Researcher: How does a nanobody grip a patch of extended backbone, hydrophobic side chains and several glutamates? The target is the flagellar assembly factor FliW from Brevibacillus: MTQSQAIQSMELSFPDGVPGFPQLSRFQMTQEEAGQPFFSLKSLEDEQVGFWMIDPFPFFPQYEFTLAEAVKKQLQIEEGTPLSVRTVITVRNEGDVTVNLKAPIIINEEKALAKQVILNDENYGIRQPLFQRPKAASE

The starting nanobody, numbered sequentially rather than by an antibody scheme, is: EVQLVESGGGLVQTGDSLRLSCAASGSISNAYSVAWFRQAPGKQRELVARVLDKVALIYADFAKVRFTISRDTAKQTVYLQMSSLRPEDTAVYYCAVRLNGKRYWGQGTQVTVSS

Backbone model:
């Protein structure tokens, strides 16, 4: 038996698809390296659709938001339901990685249900730098 | 303003269970978020578990199966139940709450897990 660094994969159902791809409902999420907060999300229905994601909490420990009641119902979230949160990243070059904190993917892993949710909080942007750029010389 | 005091830490063996408590000096019933963080020597502080929007539980991957966060609103207390402890769980554990737009931290309680 071969042991691989990308050994944690699961299929997720997105009943409403994702923004931009409302008809794609089946995705495979894979942790790319054990113990690391980096994930891929790949459509099982269109090989050209995929996203890189992170667990945001190691990078943004204070990231938090409310969930609309419709989202809780759709994802079968009740009091005490454990959730996973993933955020899509965009890599333009090494060291230039941005995170979409405005649109987290909320996952009920026990039910294998997920939804990308658009937050109403003005504090979260779609291109939040993952790594802090060096500040220009201050006065 | 609220003060948070963690307790329940200590020295335990691999496989043991431990329950941490975080007592608040005032009401945290309206806290938007209550959480446990931990910091091992030489490492950055990391999220362990959070109750978000009073209902949703978010766990770090290492904690998903073995740890449970809860709160007792009547006692103004937040708990972290830890089971199947391992040496890599050794850290100072901190509770945090977000209340009225401000985040409050406790002073921490040490958990040490021997092999």
């Amino acid at each position: 038996m071969t042991q691989s660094q990308a050994i944690q994969s699961m299929e997720l159902s997105f009943p409403d698809g994702v923004p931009g791809f409302p008809q794609l409902s089946r995705f495979q999420m894979t942790q790319e390296e054990a113990g690391q907060p980096f994930f891929s999300l790949k459509s099982l229905e269109d090989e050209q659709v995929g996203f890189w994601m992170i667990d945001p909490f190691p990078f943004f420990p204070q990231y938090e938001f409310t969930l609309a009641e419709a989202v809780k119902k759709q994802l079968q979230i009740e009091e005490g339901t454990p959730l996973s949160v993933r955020t899509v990243i965009t890599v333009r070059n090494e060291g230039d990685v941005t995170v979409n904190l405005k649109a987290p993917i909320i996952i009920n892993e026990e039910k294998a249900l997920a939804k990308q949710v658009i937050l109403n909080d003005e504090n979260y942007g779609i291109r939040q730098p993952l790594f802090q750029r060096p500040k220009a010389a201050s006065e | 303003e609220v003060q948070l005091v963690e307790s329940g830490g200590g020295l335990v063996q691999t496989g043991d269970s431990l329950r941490l408590s975080c007592a608040a000096s005032g009401s945290i019933s309206n806290a938007y978020s209550v959480a446990w963080f931990r910091q091992a020597p030489g490492k950055q502080r990391e999220l362990v578990a959070r109750v978000l929007d009073k209902v949703a539980l978010i766990y770090a991957d290492f904690a998903k199966v073995r740890f449970t966060i809860s709160r007792d609103t009547a006692k103004q207390t937040v708990y972290l139940q830890m089971s199947s402890l391992r040496p890599e769980d050794t850290a100072v554990y901190y509770c945090a709450v977000r209340l009225n737009g401000k985040r409050y931290w406790g002073q921490g309680t040490q958990v040490t897990v021997s092999s």

Modeller: It has to satisfy the polar groups while covering the hydrophobic ones. At the start, CDR2 hydrogen-bonds to the target's backbone, and CDR1 and CDR3 gather around target E64. All structures and outcomes here are computed, with none measured. Each variant is compared with the best design so far, the template.

Researcher: What does R50H do in CDR2?

Modeller: The modelled interaction gets weaker. Binder R50 hydrogen-bonds to the backbone of target P61 and Y63, and with histidine no reliable pose emerges. The shorter side chain may not reach that backbone.

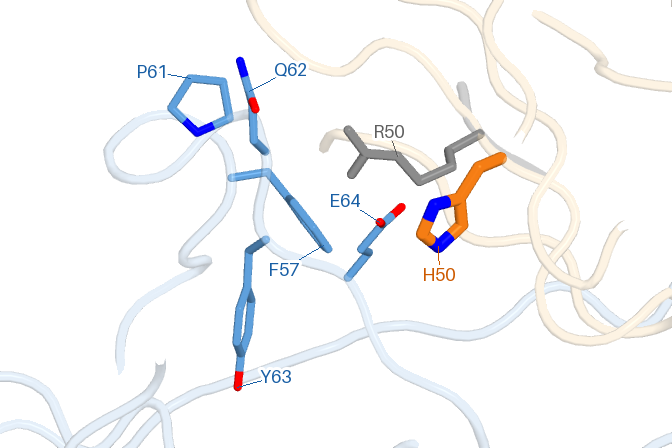
R50H beside target P61, Y63 and E64, with the old side chain gray, the new one orange and target residues blue. The close-ups each come from a single predicted structure, whose polar contacts are dashed; the text counts only contacts that most of the models share.

Researcher: And R103T in CDR3?

Modeller: The score is essentially unchanged. Arginine packs against and hydrogen-bonds to target Q62 and forms a salt bridge with E64, while threonine makes no lasting contact. Those interactions seem dispensable here, but the template keeps R103.

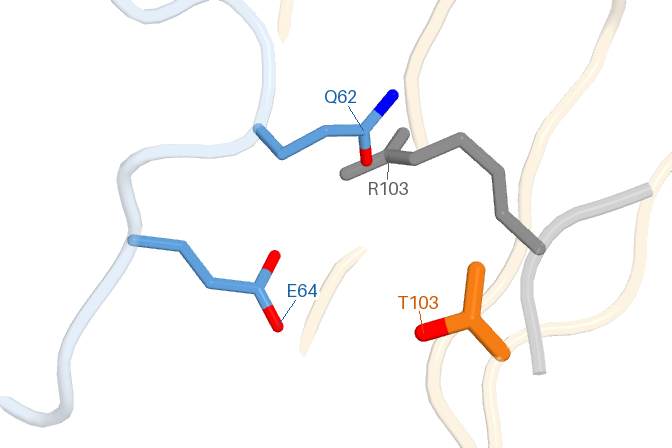
R103T with target Q62 and E64.

Researcher: What about L52W in CDR2?

Modeller: That is a predicted loss. Leucine rests against target E64 and F65, and tryptophan leaves the placement uncertain. Its double ring is probably too bulky.

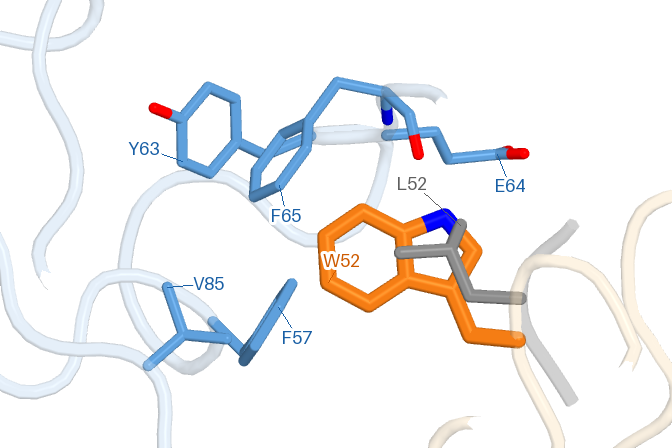
L52W with target Y63, E64 and F65.

Researcher: Suppose CDR2 takes R50K, V55L and A56G together.

Modeller: The modelled interface improves, and this becomes the template. K50 keeps the hydrogen bond to target Y63's backbone but drops the one to P61. L55 retains valine's contacts with target K72, E79 and the G80 backbone, and adds I77 and E78. Alanine packs on target L83, whereas G56 only grazes I77, T81 and L83. Binder D61 also no longer lies near the like charge of target D55. No single substitution can be credited.

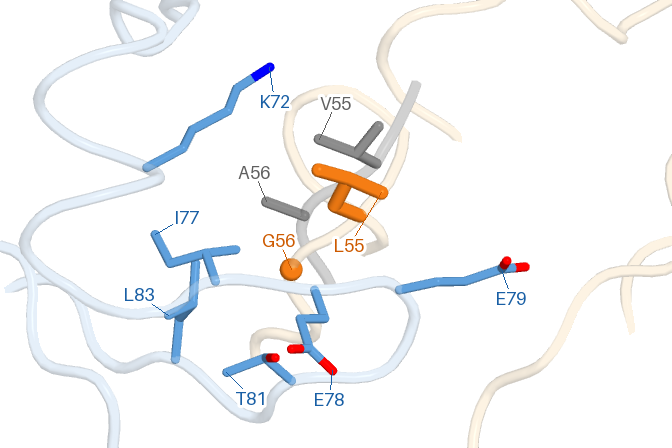
V55L and A56G with target K72, I77, E78, E79 and L83.

Researcher: How about Y32P in CDR1, with L55P and R103K?

Modeller: The modelled interface deteriorates sharply. In the template, Y32 and R103 meet target E64 and L55 bonds to the G80 backbone; the variant has no dependable pose. Proline lacks an amide hydrogen and restricts the chain, which could disrupt that pairing, though the three effects cannot be separated.

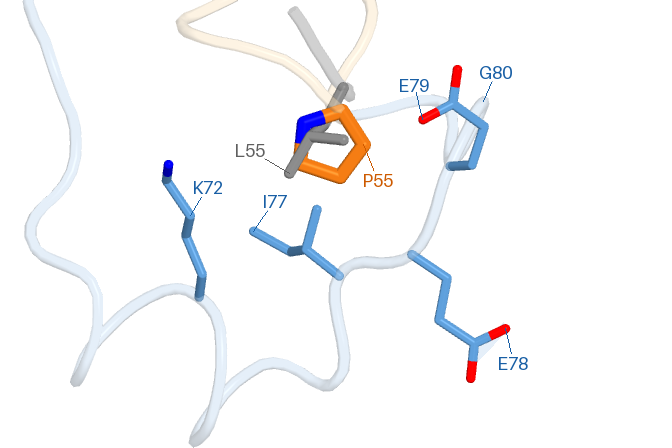
L55P with target K72, I77, E79 and G80.

Researcher: What happens with V34L in CDR1?

Modeller: There is no appreciable predicted change. Neither side chain holds a contact with the target. Binder D61 comes near target D55 again, and the template keeps valine.

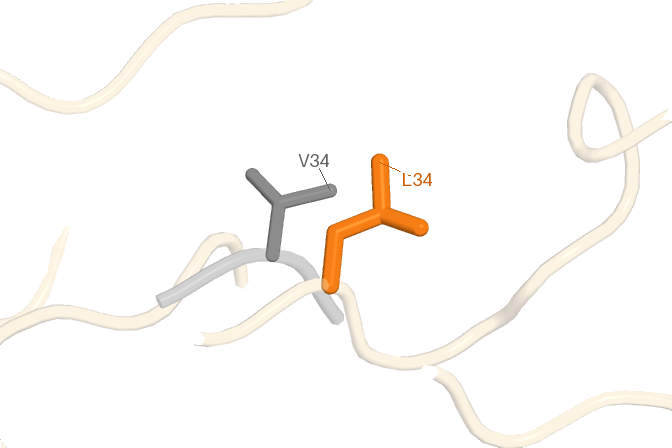
V34L, with no target residue close enough to draw.

Researcher: And R98Y in CDR3?

Modeller: It brings a large predicted gain and joins the template. Arginine packs on target E64 and forms a salt bridge with it; tyrosine keeps only the packing. Binder L55 also loses contact with target K72. Those losses don't explain the gain. One possibility is that, with binder K50 and R103 nearby, a neutral ring relieves crowding of positive charge.

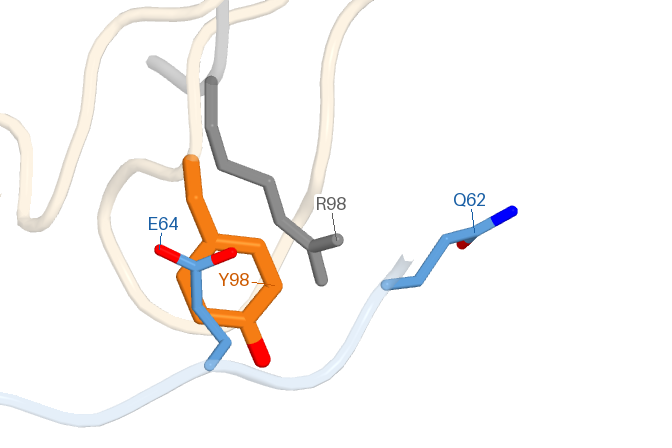
R98Y with target Q62 and E64.

Researcher: What does L57K do in CDR2?

Modeller: The modelled interaction gets much weaker. Yet lysine, like leucine, packs on target G80 and pairs its backbone with T81 and L83. Elsewhere, binder I58 gains target L83, binder L55 loses target I77, and binder K64 approaches the positive target R86. These shifts may contribute, or leucine may simply fit this spot better.

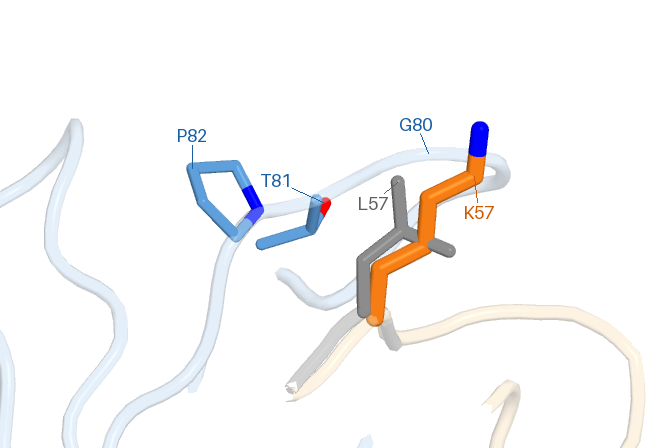
L57K with target G80, T81 and P82.

Researcher: And L52Y?

Modeller: It is far inferior by the score. Binder L52 now nestles against target F65 and L67, and tyrosine yields no trustworthy pose. Taken with tryptophan, this suggests a hydrophobic space too tight for large rings.

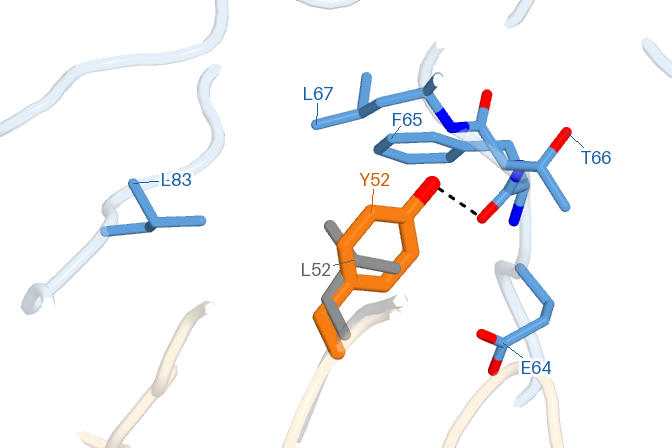
L52Y with target F65, L67 and L83.

Researcher: What about I58P in CDR2?

Modeller: The predicted loss is large. Isoleucine covers target F57 and V85, and with proline the complex is no longer confidently placed. Proline probably sacrifices that packing and may distort the paired backbone next door.

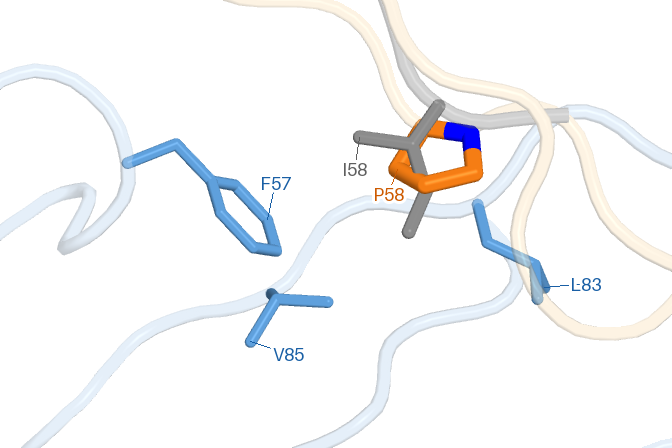
I58P with target F57, L83 and V85.

Researcher: Suppose D53N and L57N in CDR2 come with R103H.

Modeller: The modelled interface deteriorates badly, and no convincing pose remains. In the template, D53 bonds to target L67's backbone and forms a salt bridge with K72, L57 pairs with target T81 and L83, and R103 engages target Q62 and E64. Losing two charges and a hydrophobic side chain together leaves the cause unresolved.

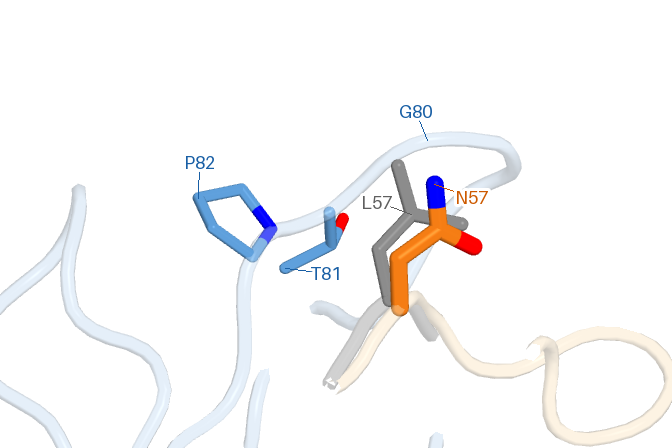
L57N in the variant laid onto the earlier pose, with target G80, T81 and P82.

Researcher: How does S33A in CDR1 fare with K50R and I58T?

Modeller: By the score it is far inferior. The binder adopts a different pose. S33's hydrogen bond to target E64 goes, as do K50's bonds to Y63 and E64; A33 and R50 meet target P58 instead. T58 makes no stable contact, where isoleucine covers target F57 and V85. Arginine at 50 suits the starting pose, so I suspect the other substitutions or the combination.

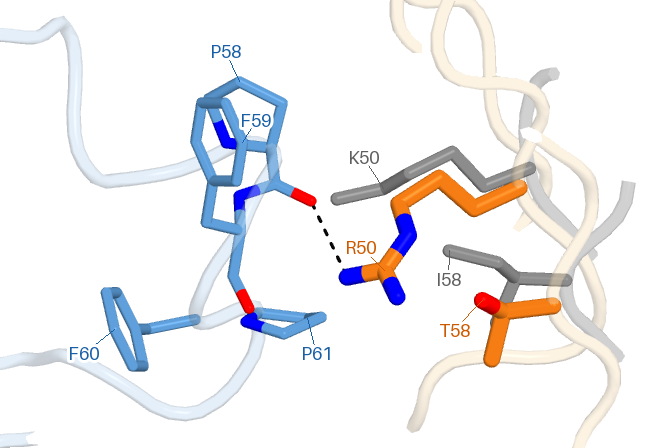
K50R and I58T, with the old binder laid onto the new pose, near target P58, F59 and P61.

Researcher: And K54N in CDR2?

Modeller: The modelled interaction gets stronger, so the template takes N54. Lysine has no persistent contact, and asparagine just brushes target E79, which hardly explains the result. Asparagine may suit the loop's turn better.

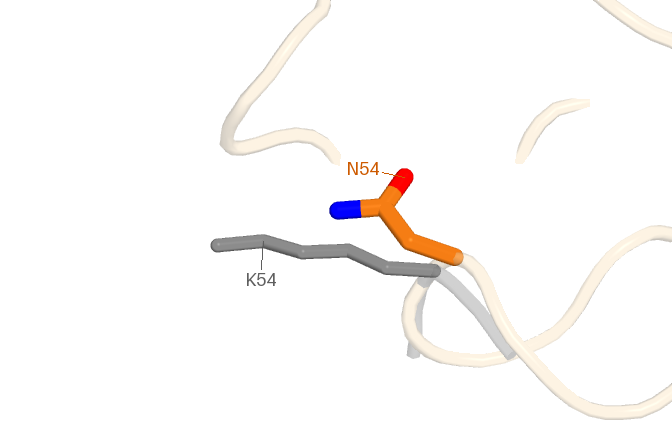
K54N, with no target residue near enough to be shown.

Researcher: What does L57F do?

Modeller: It causes a large predicted loss. Phenylalanine keeps leucine's packing on target G80 and the backbone bonds to T81 and L83, so the contacts offer no explanation. Being hydrophobic is apparently not enough here.

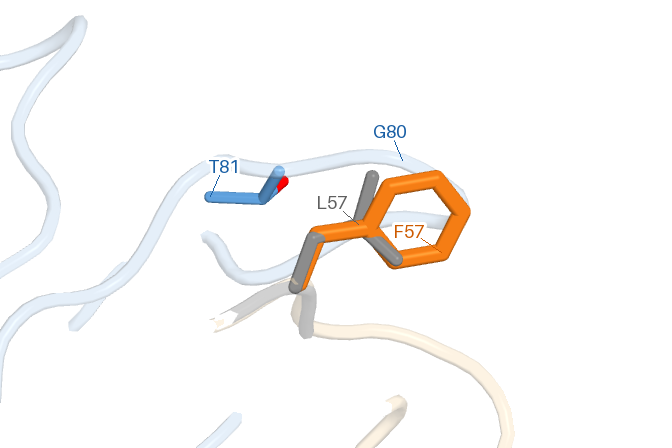
L57F with target G80 and T81.

Researcher: What about Y32E and L55V, with N100D in CDR3?

Modeller: The modelled interface holds about level, and the template stays. E32 packs on target T66 as tyrosine does. V55 matches leucine's contacts with target I77, E78, E79 and G80. Neither residue at binder position 100 holds a contact, and binder R103 adds a hydrogen bond to target Q62. These positions look tolerant, although opposing effects could cancel.

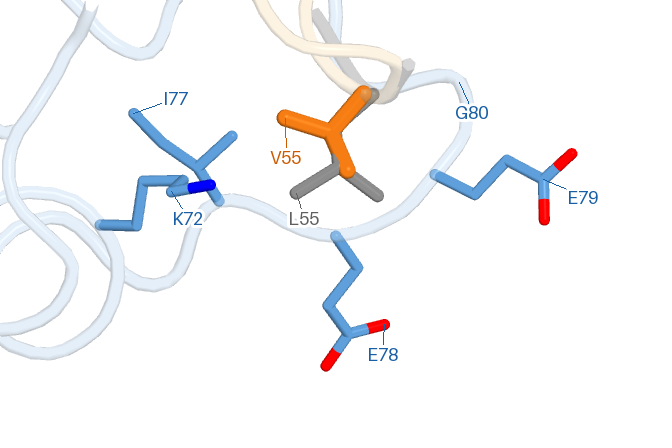
L55V with target I77, E78, E79 and G80.

Researcher: And S33R?

Modeller: The modelled interaction becomes far weaker. Arginine replaces serine's hydrogen bond to target E64 with packing and a salt bridge. Binder K50 gains target F57, and D53 and L55 gain target K72. However, binder Y32, F37 and R103 lose target T66, P61 and the Q62 backbone, respectively. The long, charged side chain probably crowds the area and shifts its neighbours.

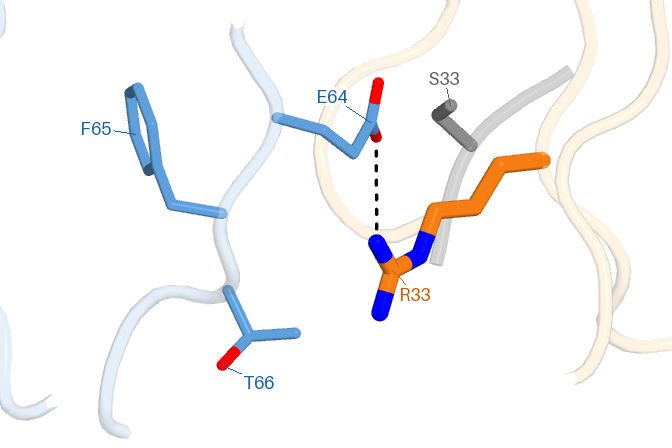
S33R with target E64, F65 and T66.

Researcher: What does L57N do alone?

Modeller: It is inferior by the score, though the drop is milder than with lysine or phenylalanine. The contacts with target G80, T81 and L83 persist. Binder D53 and L55 gain target K72, and R103 gains a bond to target Q62, so the contacts don't account for the loss. Asparagine's closer resemblance to leucine in shape may limit the damage.

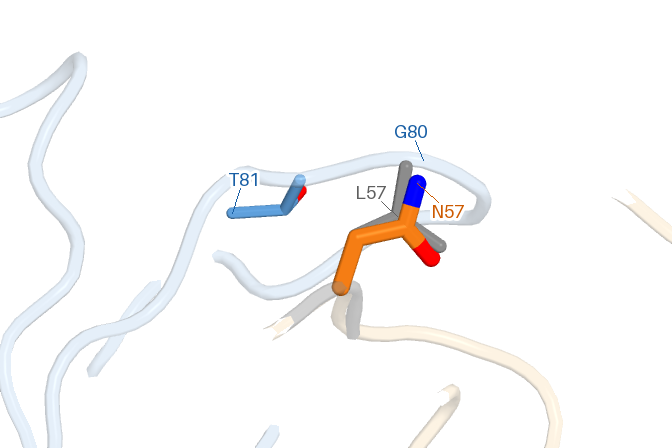
L57N with target G80 and T81.

Researcher: Which design comes out best overall?

Modeller: The template carrying R50K, K54N, V55L, A56G and R98Y. It is far superior to the start by the score, with a confidently predicted interface. Its sequence is: EVQLVESGGGLVQTGDSLRLSCAASGSISNAYSVAWFRQAPGKQRELVAKVLDNLGLIYADFAKVRFTISRDTAKQTVYLQMSSLRPEDTAVYYCAVYLNGKRYWGQGTQVTVSS

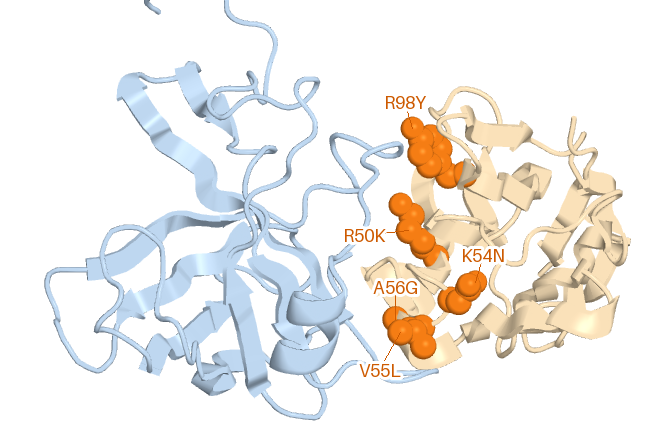
The final complex, with the target pale blue, the binder pale orange and side chains that differ from the start as orange spheres.

Researcher: So what does this target want from a binder?

Modeller: The predictions favor a CDR2 that pairs its backbone with target G80, T81 and L83 through binder positions 55 and 57. Leucine is preferred at 57, while leucine or valine appears to serve at 55. They also favor compact hydrophobic side chains alongside: L52 against target F65 and L67, and I58 against target F57. Binder D53 bonds to target L67's backbone, though it is never changed alone.

Around target E64, they favor a small hydrogen-bonding serine at binder 33, a long donor such as lysine at 50 that reaches target Y63's backbone, and tyrosine over arginine at 98. Asparagine is preferred to lysine at 54, and R103 seems optional.

Avoid large rings at binder 52 and 57, proline in or beside the paired stretch, and arginine at 33. On this acidic patch, an extra salt bridge does not guarantee stronger predicted binding.